Engineer: A loop tyrosine stands out at the site on our target, the bacterial cytochrome c biogenesis protein CcsA, and an 83-residue minibinder lies against it.

The target sequence is MFSKLNLAVAGLLFAGTTAAQTPPPAYEDKYCSGCHAVDQKMVGPALKDVATKYRNQPDAKTYLAQKIRNGGVGVWGNIPMPAADLTDSELKSLVDWITSLK

The starting binder is NDNDPATRRAKREAIRAAKKLLRQLKRDYRARPDRKLKQFIAVVQTILLALQEVPGLDYRRIYQRLQSLKRKTDEVVAALANQ

Backbone model:
């Protein structure tokens, strides 16, 4: 009956766990890298600083998702972050990746 | 150190590059509306605003990001032409 153990190995192979270290495709497809870097402030904040700021807030992922989709201003400075045209899947991948940054 | 001559030159070059790319994007978008081009317009508008209002940016890195976006824009336009 453990011939289905092959299914467990196959399932591990397609798990998107590598997305936590590599930016998801939407990061470059929507050109977030034009204003952001992981380690350094540019036009927008370093994404590690965003992760650190919200790390201990239970609504962090919901809040970040709203800011990425709708844009925002004021928290990090006076330059508005433009809204991003994202599918729900793209948005989730970005939020999961950002919140995983150390 | 925006006062350093090399830094001031890098800032002017980044602003010029941003303005040029924005004109290209608006022309391309008018010719063939596309969601990626619209997103790129918003990004370049934000970069240009920051270049004009925020001191002390890394102008050479921003210039490099604008050139990378120029290449990506050309790819999108080429892909649209093949439809």
């Amino acid at each position: 009956m453990f011939s289905k153990l092959n299914l467990a190995v196959a399932g591990l192979l397609f798990a998107g766990t590598t997305a936590a270290q590599t930016p998801p495709p939407a990061y470059e497809d929507k050109y977030c890298s034009g204003c952001h870097a992981v380690d350094q402030k540019m036009v927008g904040p370093a994404l590690k600083d965003v992760a650190t700021k919200y790390r201990n807030q239970p609504d962090a992922k919901t809040y970040l998702a709203q800011k990425i989709r709708n844009g925002g201003v004021g928290v990090w400075g006076n330059i508005p972050m433009p809204a991003a045209d994202l599918t729900d899947s793209e948005l989730k991948s970005l939020v999961d990746w950002i919140t995983s940054l150390k | 150190n925006d006062n350093d001559p090399a830094t001031r030159r890098a800032k002017r070059e980044a602003i010029r590059a941003a303005k040029k790319l924005l004109r290209q994007l608006k022309r391309d978008y008018r010719a063939r509306p596309d969601r990626k081009l619209k997103q790129f317009i918003a990004v370049v508008q934000t970069i240009l605003l920051a270049l004009q209002e925020v001191p002390g940016l890394d102008y050479r890195r921003i210039y490099q990001r604008l050139q990378s976006l120029k290449r990506k824009t050309d790819e999108v336009v080429a892909a649209l032409a093949n439809q």

How do they meet?

Analyst: All the structures and binding changes here are a model's predictions, not measurements. That tyrosine, the target's Y31, touches L69 and K72 of binder helix 3, while R61 and R65 on the same helix reach toward target M42. Binder helix 2 runs from target D85 and K30, past P82 and C35, to V43 and I79. Mutations are always in the binder, and each trial is compared with the running best, initially the starting design.

Engineer: What happens with A50Q in helix 2, together with L57F in the following loop?

Analyst: Predicted binding is reduced. Q50 keeps alanine's contacts with target V43 and I79 and adds a hydrogen bond to the V43 backbone. F57 rests against target M42 and V43, where leucine only grazes M42. Binder R65 also gains bonds to target E28 and S33, but binder V54 loses target I79. The larger side chains may shift the fit, though neither can be blamed alone.

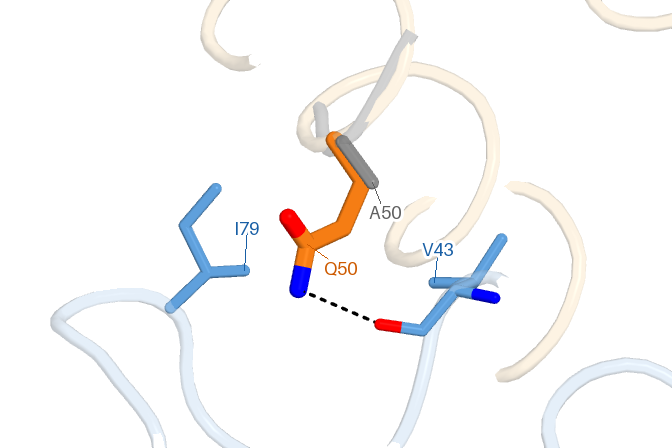
A50Q beside target V43 and I79, with the old binder laid onto the new pose, the old side chain gray, the new one orange and target residues blue. Here and below, any dashes link polar atoms that lie close in one sampled model; some don't hold up in repeat predictions, and the text doesn't count them.

Engineer: And R35K, in helix 2?

Analyst: That leaves predicted binding essentially unchanged. Lysine keeps arginine's salt bridge with target D85, and binder F40 comes into contact with target Y31. Either positive side chain seems to serve. The running best keeps R35.

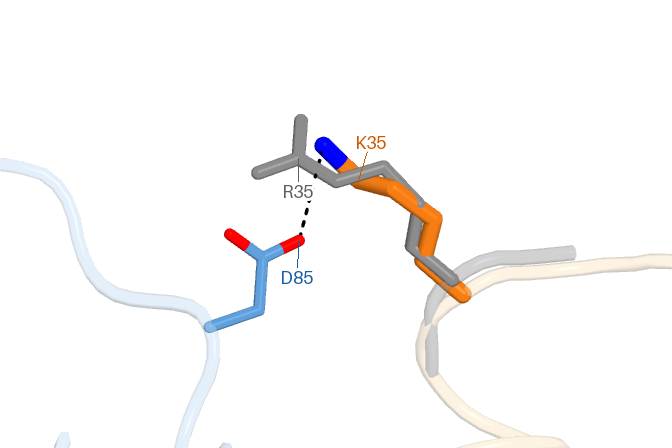
R35K with target D85.

Engineer: How does R65L fare in helix 3?

Analyst: It gives a predicted loss. R65 makes backbone hydrogen bonds with target Y31 and S33 and lies along S33, G34 and M42. Leucine retains only G34, although binder V43 picks up target Y31. A shorter, branched, nonpolar side chain probably cannot span this stretch.

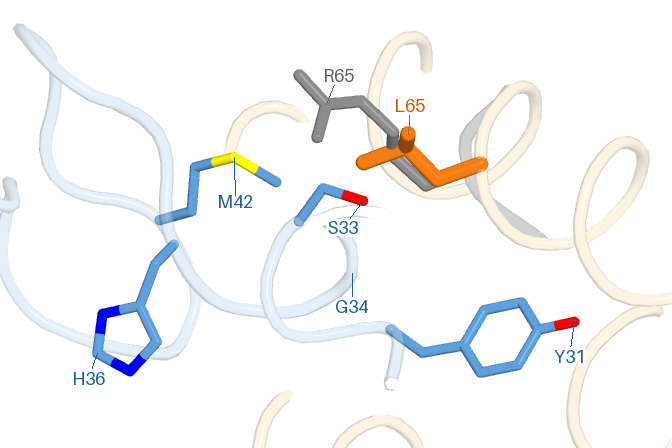
R65L among target Y31, S33, G34, H36 and M42.

Engineer: What about L49A in helix 2?

Analyst: Predicted binding is about the same. Leucine sits against target I79, which alanine scarcely reaches, and binder E53 makes contact with I79 instead. The leucine looks dispensable, perhaps because its neighbours cover that hydrophobic side chain. L49 stays in the running best.

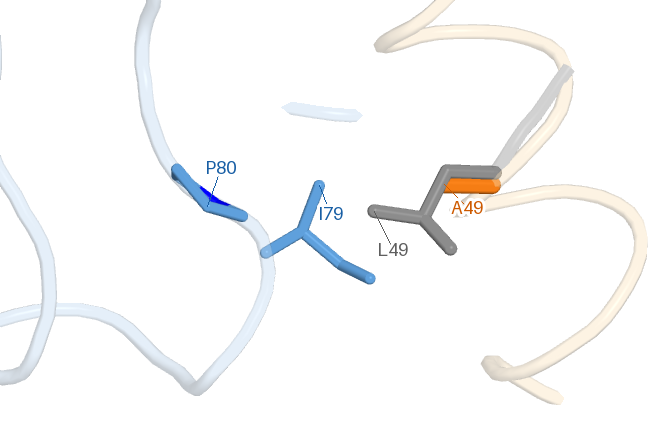
L49A near target I79 and P80.

Engineer: What does Q39V do in that helix?

Analyst: It reduces predicted binding. Q39 leans on target K30 and hydrogen-bonds to the backbone of target D85. Valine has no side-chain group for that bond and only brushes K30. Binder R65 also loses its backbone bond to target Y31. Glutamine's reach and polar tip may both matter.

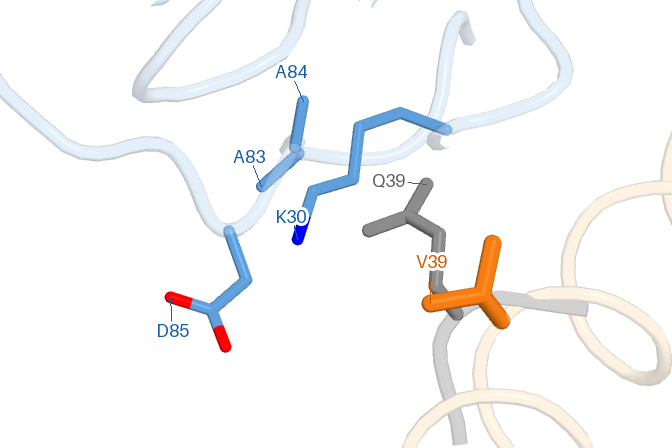
Q39V with target K30, A83, A84 and D85.

Engineer: Does S68E, in helix 3, make a difference?

Analyst: Predicted binding is effectively unchanged. Serine and glutamate each only skim target Y31, so the new negative charge apparently finds neither a partner nor a conflict. The running best retains serine.

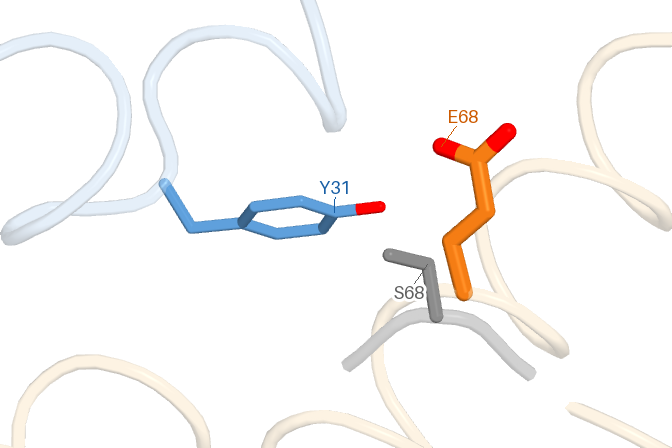
S68E beside target Y31.

Engineer: And Q39F, back in helix 2?

Analyst: The result is a predicted loss. Phenylalanine settles against target A84, giving up glutamine's contact with K30 and its bond to the D85 backbone. With both a small and a large hydrophobic replacement faring worse, the hydrogen bond is a plausible reason to keep glutamine.

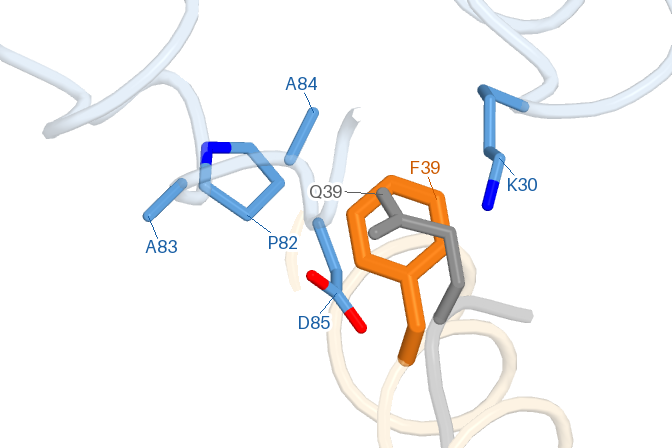
Q39F near target K30, P82, A83, A84 and D85.

Engineer: How about A42S in the same helix?

Analyst: There is no appreciable predicted gain or loss. Serine meets target P82 as alanine does. Its hydroxyl appears tolerated beside the proline ring but finds no hydrogen bond to the target, and A42 stays.

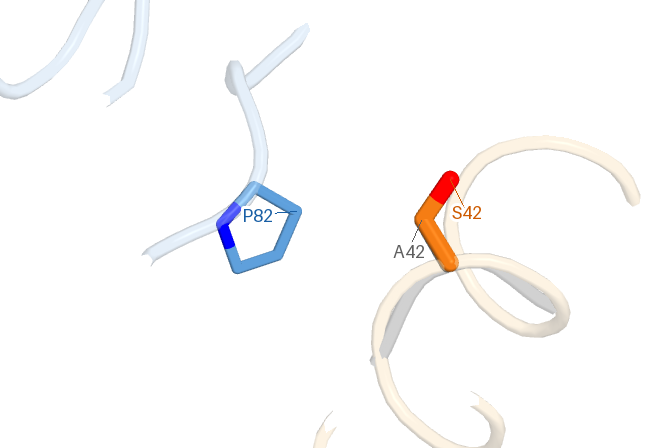
A42S with target P82.

Engineer: What comes of Q39E in helix 2 combined with L69P in helix 3?

Analyst: A large predicted loss, with the binder's placement too uncertain to describe new contacts. In the running best, Q39 engages target K30 and D85, and L69 touches target Y31. Glutamate normally cannot donate a hydrogen bond as glutamine can, and it would bring negative charge near D85. Proline could disrupt helix 3. Either or both might be responsible.

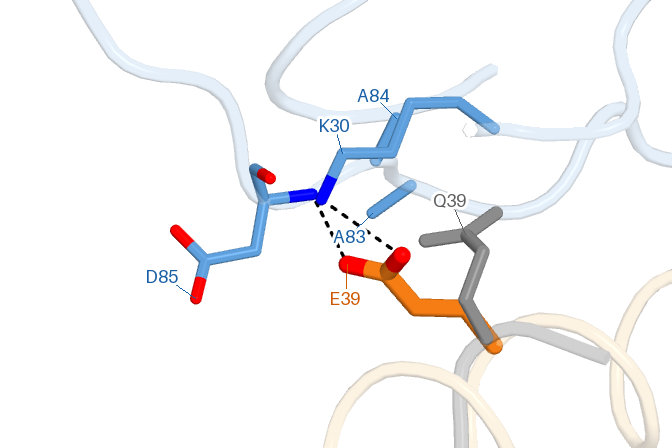
Q39E near target K30, A83, A84 and D85.

Engineer: What is the outcome for L49M, in helix 2?

Analyst: Predicted binding holds steady. Methionine keeps leucine's contact with target I79 and extends to P80, while binder F40 touches target Y31. Since neither trimming nor lengthening this side chain matters much, the position seems permissive. The starting design remains the running best.

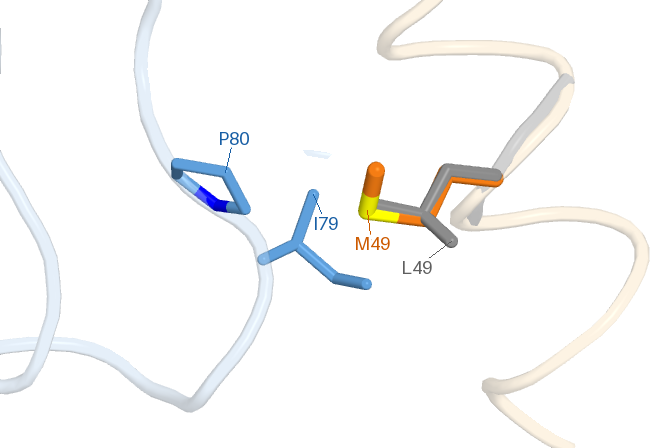
L49M beside target I79 and P80.

Engineer: And T46L, a turn earlier in that helix?

Analyst: Predicted binding is reduced, and no reliable bound arrangement emerges. Threonine sits against target P82. Leucine may be too bulky for that space, but without a trustworthy structure, crowding is only a guess.

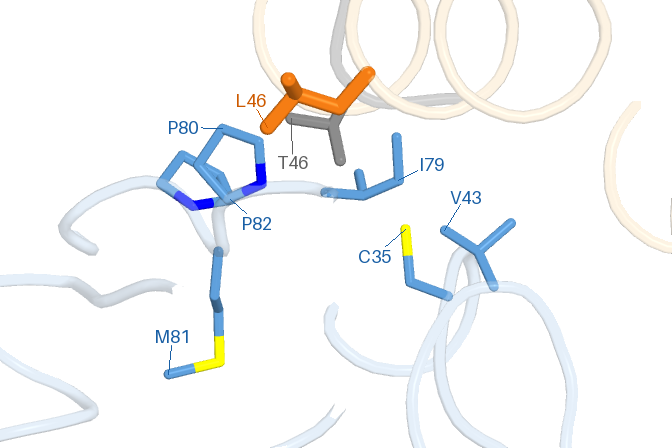
T46L among target C35, V43, I79, P80, M81 and P82.

Engineer: What does R65K do in helix 3?

Analyst: It brings a predicted gain and becomes the running best. Lysine preserves the backbone bond with target Y31 and the contacts with S33, G34 and M42, but drops the hydrogen bond to the S33 backbone. It shares arginine's long, flexible, positively charged form, which may be why it fits where leucine falls short. The contacts don't explain its advantage over arginine.

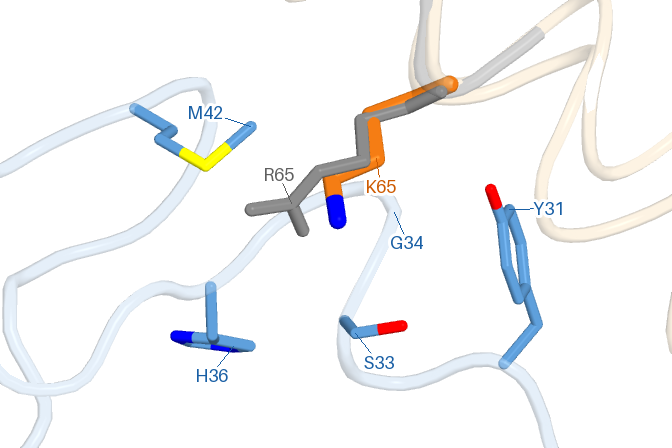
R65K among target Y31, S33, G34, H36 and M42.

Engineer: And K65H at that same position?

Analyst: Predicted binding is greatly reduced. Histidine still touches target G34 and M42 but loses lysine's contact with S33 and the backbone bond with Y31. Its ring is shorter, stiffer and usually uncharged. Together with the leucine result, this suggests a need for reach, positive charge or both. K65 stays.

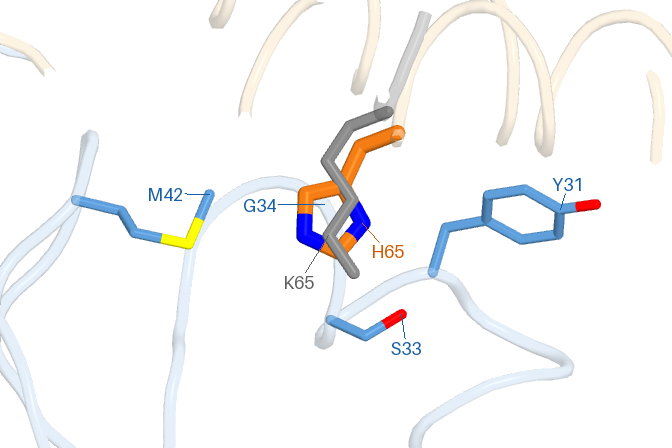
K65H with target Y31, S33, G34 and M42.

Engineer: How does E53R, in helix 2, turn out?

Analyst: It leaves predicted binding much as it is. Glutamate and arginine both make only glancing contact with target I79. Charge probably matters little beside that nonpolar residue, and E53 is retained.

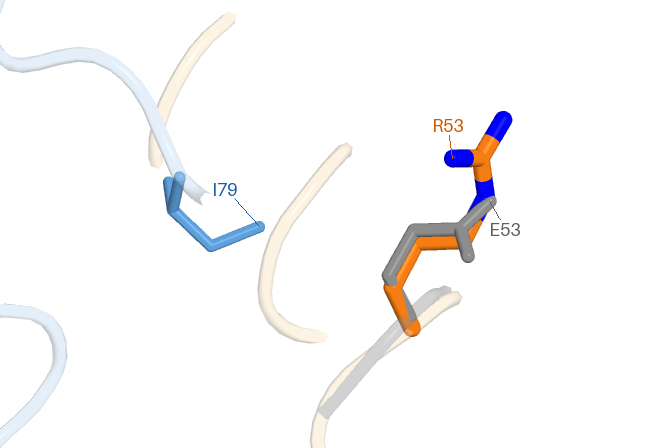
E53R beside target I79.

Engineer: What about A42R in that helix?

Analyst: Predicted binding is practically unchanged. Arginine touches target P82 just as alanine does. The long side chain can presumably extend toward solvent, which would fit with serine also being tolerated. The running best keeps alanine.

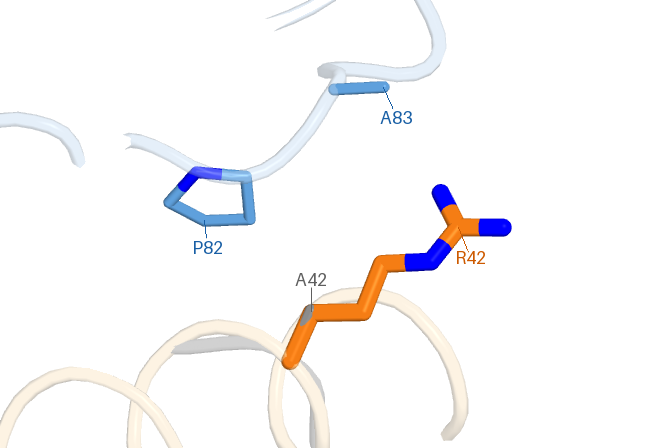
A42R near target P82 and A83.

Engineer: And F40L, also in helix 2?

Analyst: Predicted binding is improved, so L40 joins K65 in the running best. Phenylalanine lies against target Y31 in the previous design, and leucine does too. The differences appear elsewhere: binder Q39 now touches Y31 and hydrogen-bonds to the backbone of target A83, and binder R61 rests against target Q40. A smaller hydrophobic side chain may let the helices settle more snugly.

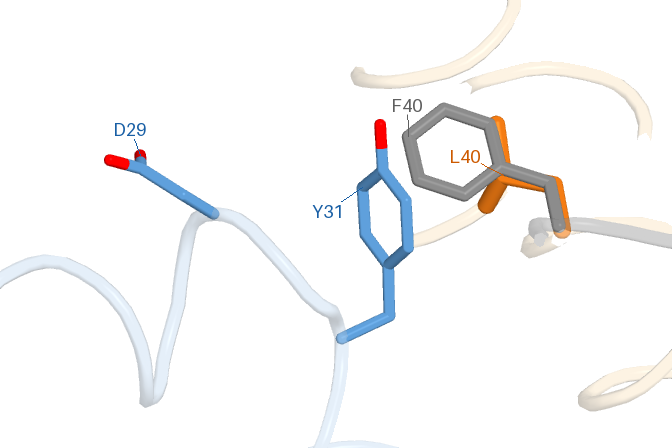
F40L with target D29 and Y31.

Engineer: What happens with L40T in helix 2 and R61S in helix 3?

Analyst: Together they cause a large predicted loss. Threonine hardly reaches target Y31, which leucine covers. Serine gives up arginine's hydrogen bond to target Q40 and its contact with M42, only grazing Q40. Binder K65 gains a bond to the backbone of target S33, evidently not enough to compensate. Both replacements may be too short, but their effects can't be separated. L40 and R61 stay.

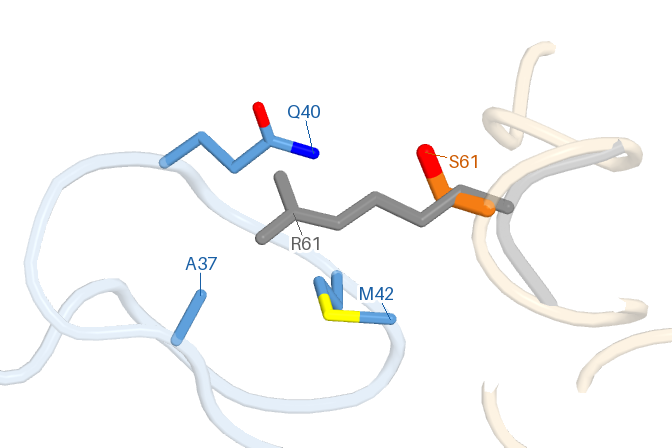
R61S near target A37, Q40 and M42.

Engineer: And K65R with S68M, both in helix 3?

Analyst: The pair yields a predicted gain and becomes the running best. In the design carrying L40, K65's only steady contact is target M42. Arginine keeps it and adds hydrogen bonds to the backbone of target S33 and H36. S68 has no consistent partner, whereas methionine reaches S33. Binder I62 also meets target V43. Lysine is favored over arginine in the earlier comparison, so the preference may depend on the surroundings, or methionine may supply the gain. This trial can't tell us which.

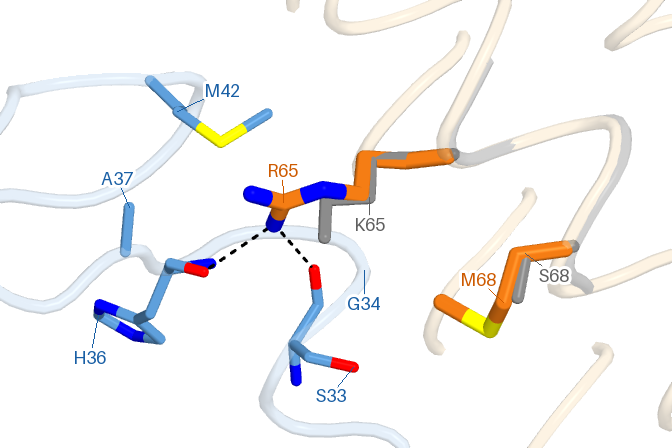
K65R and S68M with target S33, G34, H36, A37 and M42.

Engineer: Which design is best overall?

Analyst: That last one, with a large predicted gain over the start and a confidently modelled interface. Position 65 is arginine again, so the net mutations are just F40L and S68M.

Its sequence is NDNDPATRRAKREAIRAAKKLLRQLKRDYRARPDRKLKQLIAVVQTILLALQEVPGLDYRRIYQRLQMLKRKTDEVVAALANQ

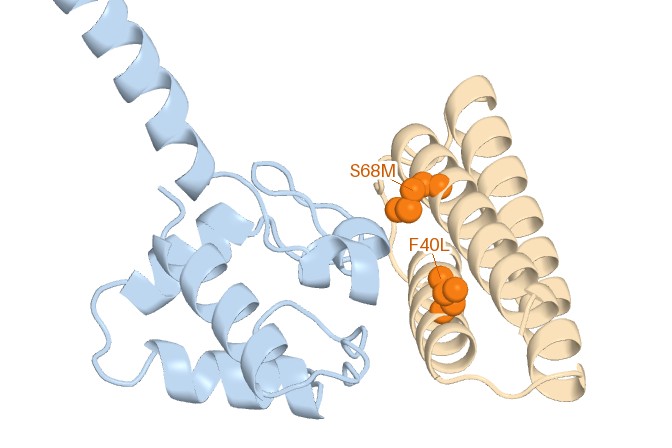
The whole final complex, with the target pale blue, the binder pale orange and side chains that differ from the start as orange spheres.

Engineer: So what does this target want from a binder?

Analyst: The predictions favor hydrophobic cover for target Y31, with leucine preferred to phenylalanine at binder 40, and L69 and K72 alongside. They favor glutamine at binder 39, hydrogen-bonding to the backbone of target A83 and D85, and a long, positive lysine or arginine at 65, near target S33 and M42. Binder R61 at target Q40 and M68 at target S33 belong to the best arrangement, though each is changed only alongside another mutation.

On helix 2, the best design keeps compact T46 at target P82 and A50 at target V43 and I79. Binder I47 at target C35 and V54 at target I79 add hydrophobic contacts, but are never varied. Either arginine or lysine at binder 35 pairs with target D85, while binder 42, 49 and 53 tolerate the substitutions tried.

The predictions argue against hydrophobic replacements at binder 39, leucine or histidine at 65, and leucine at 46. They also disfavor enlarging 50 and 57 together, shortening 40 and 61 together, and combining glutamate at 39 with a proline at 69 in helix 3.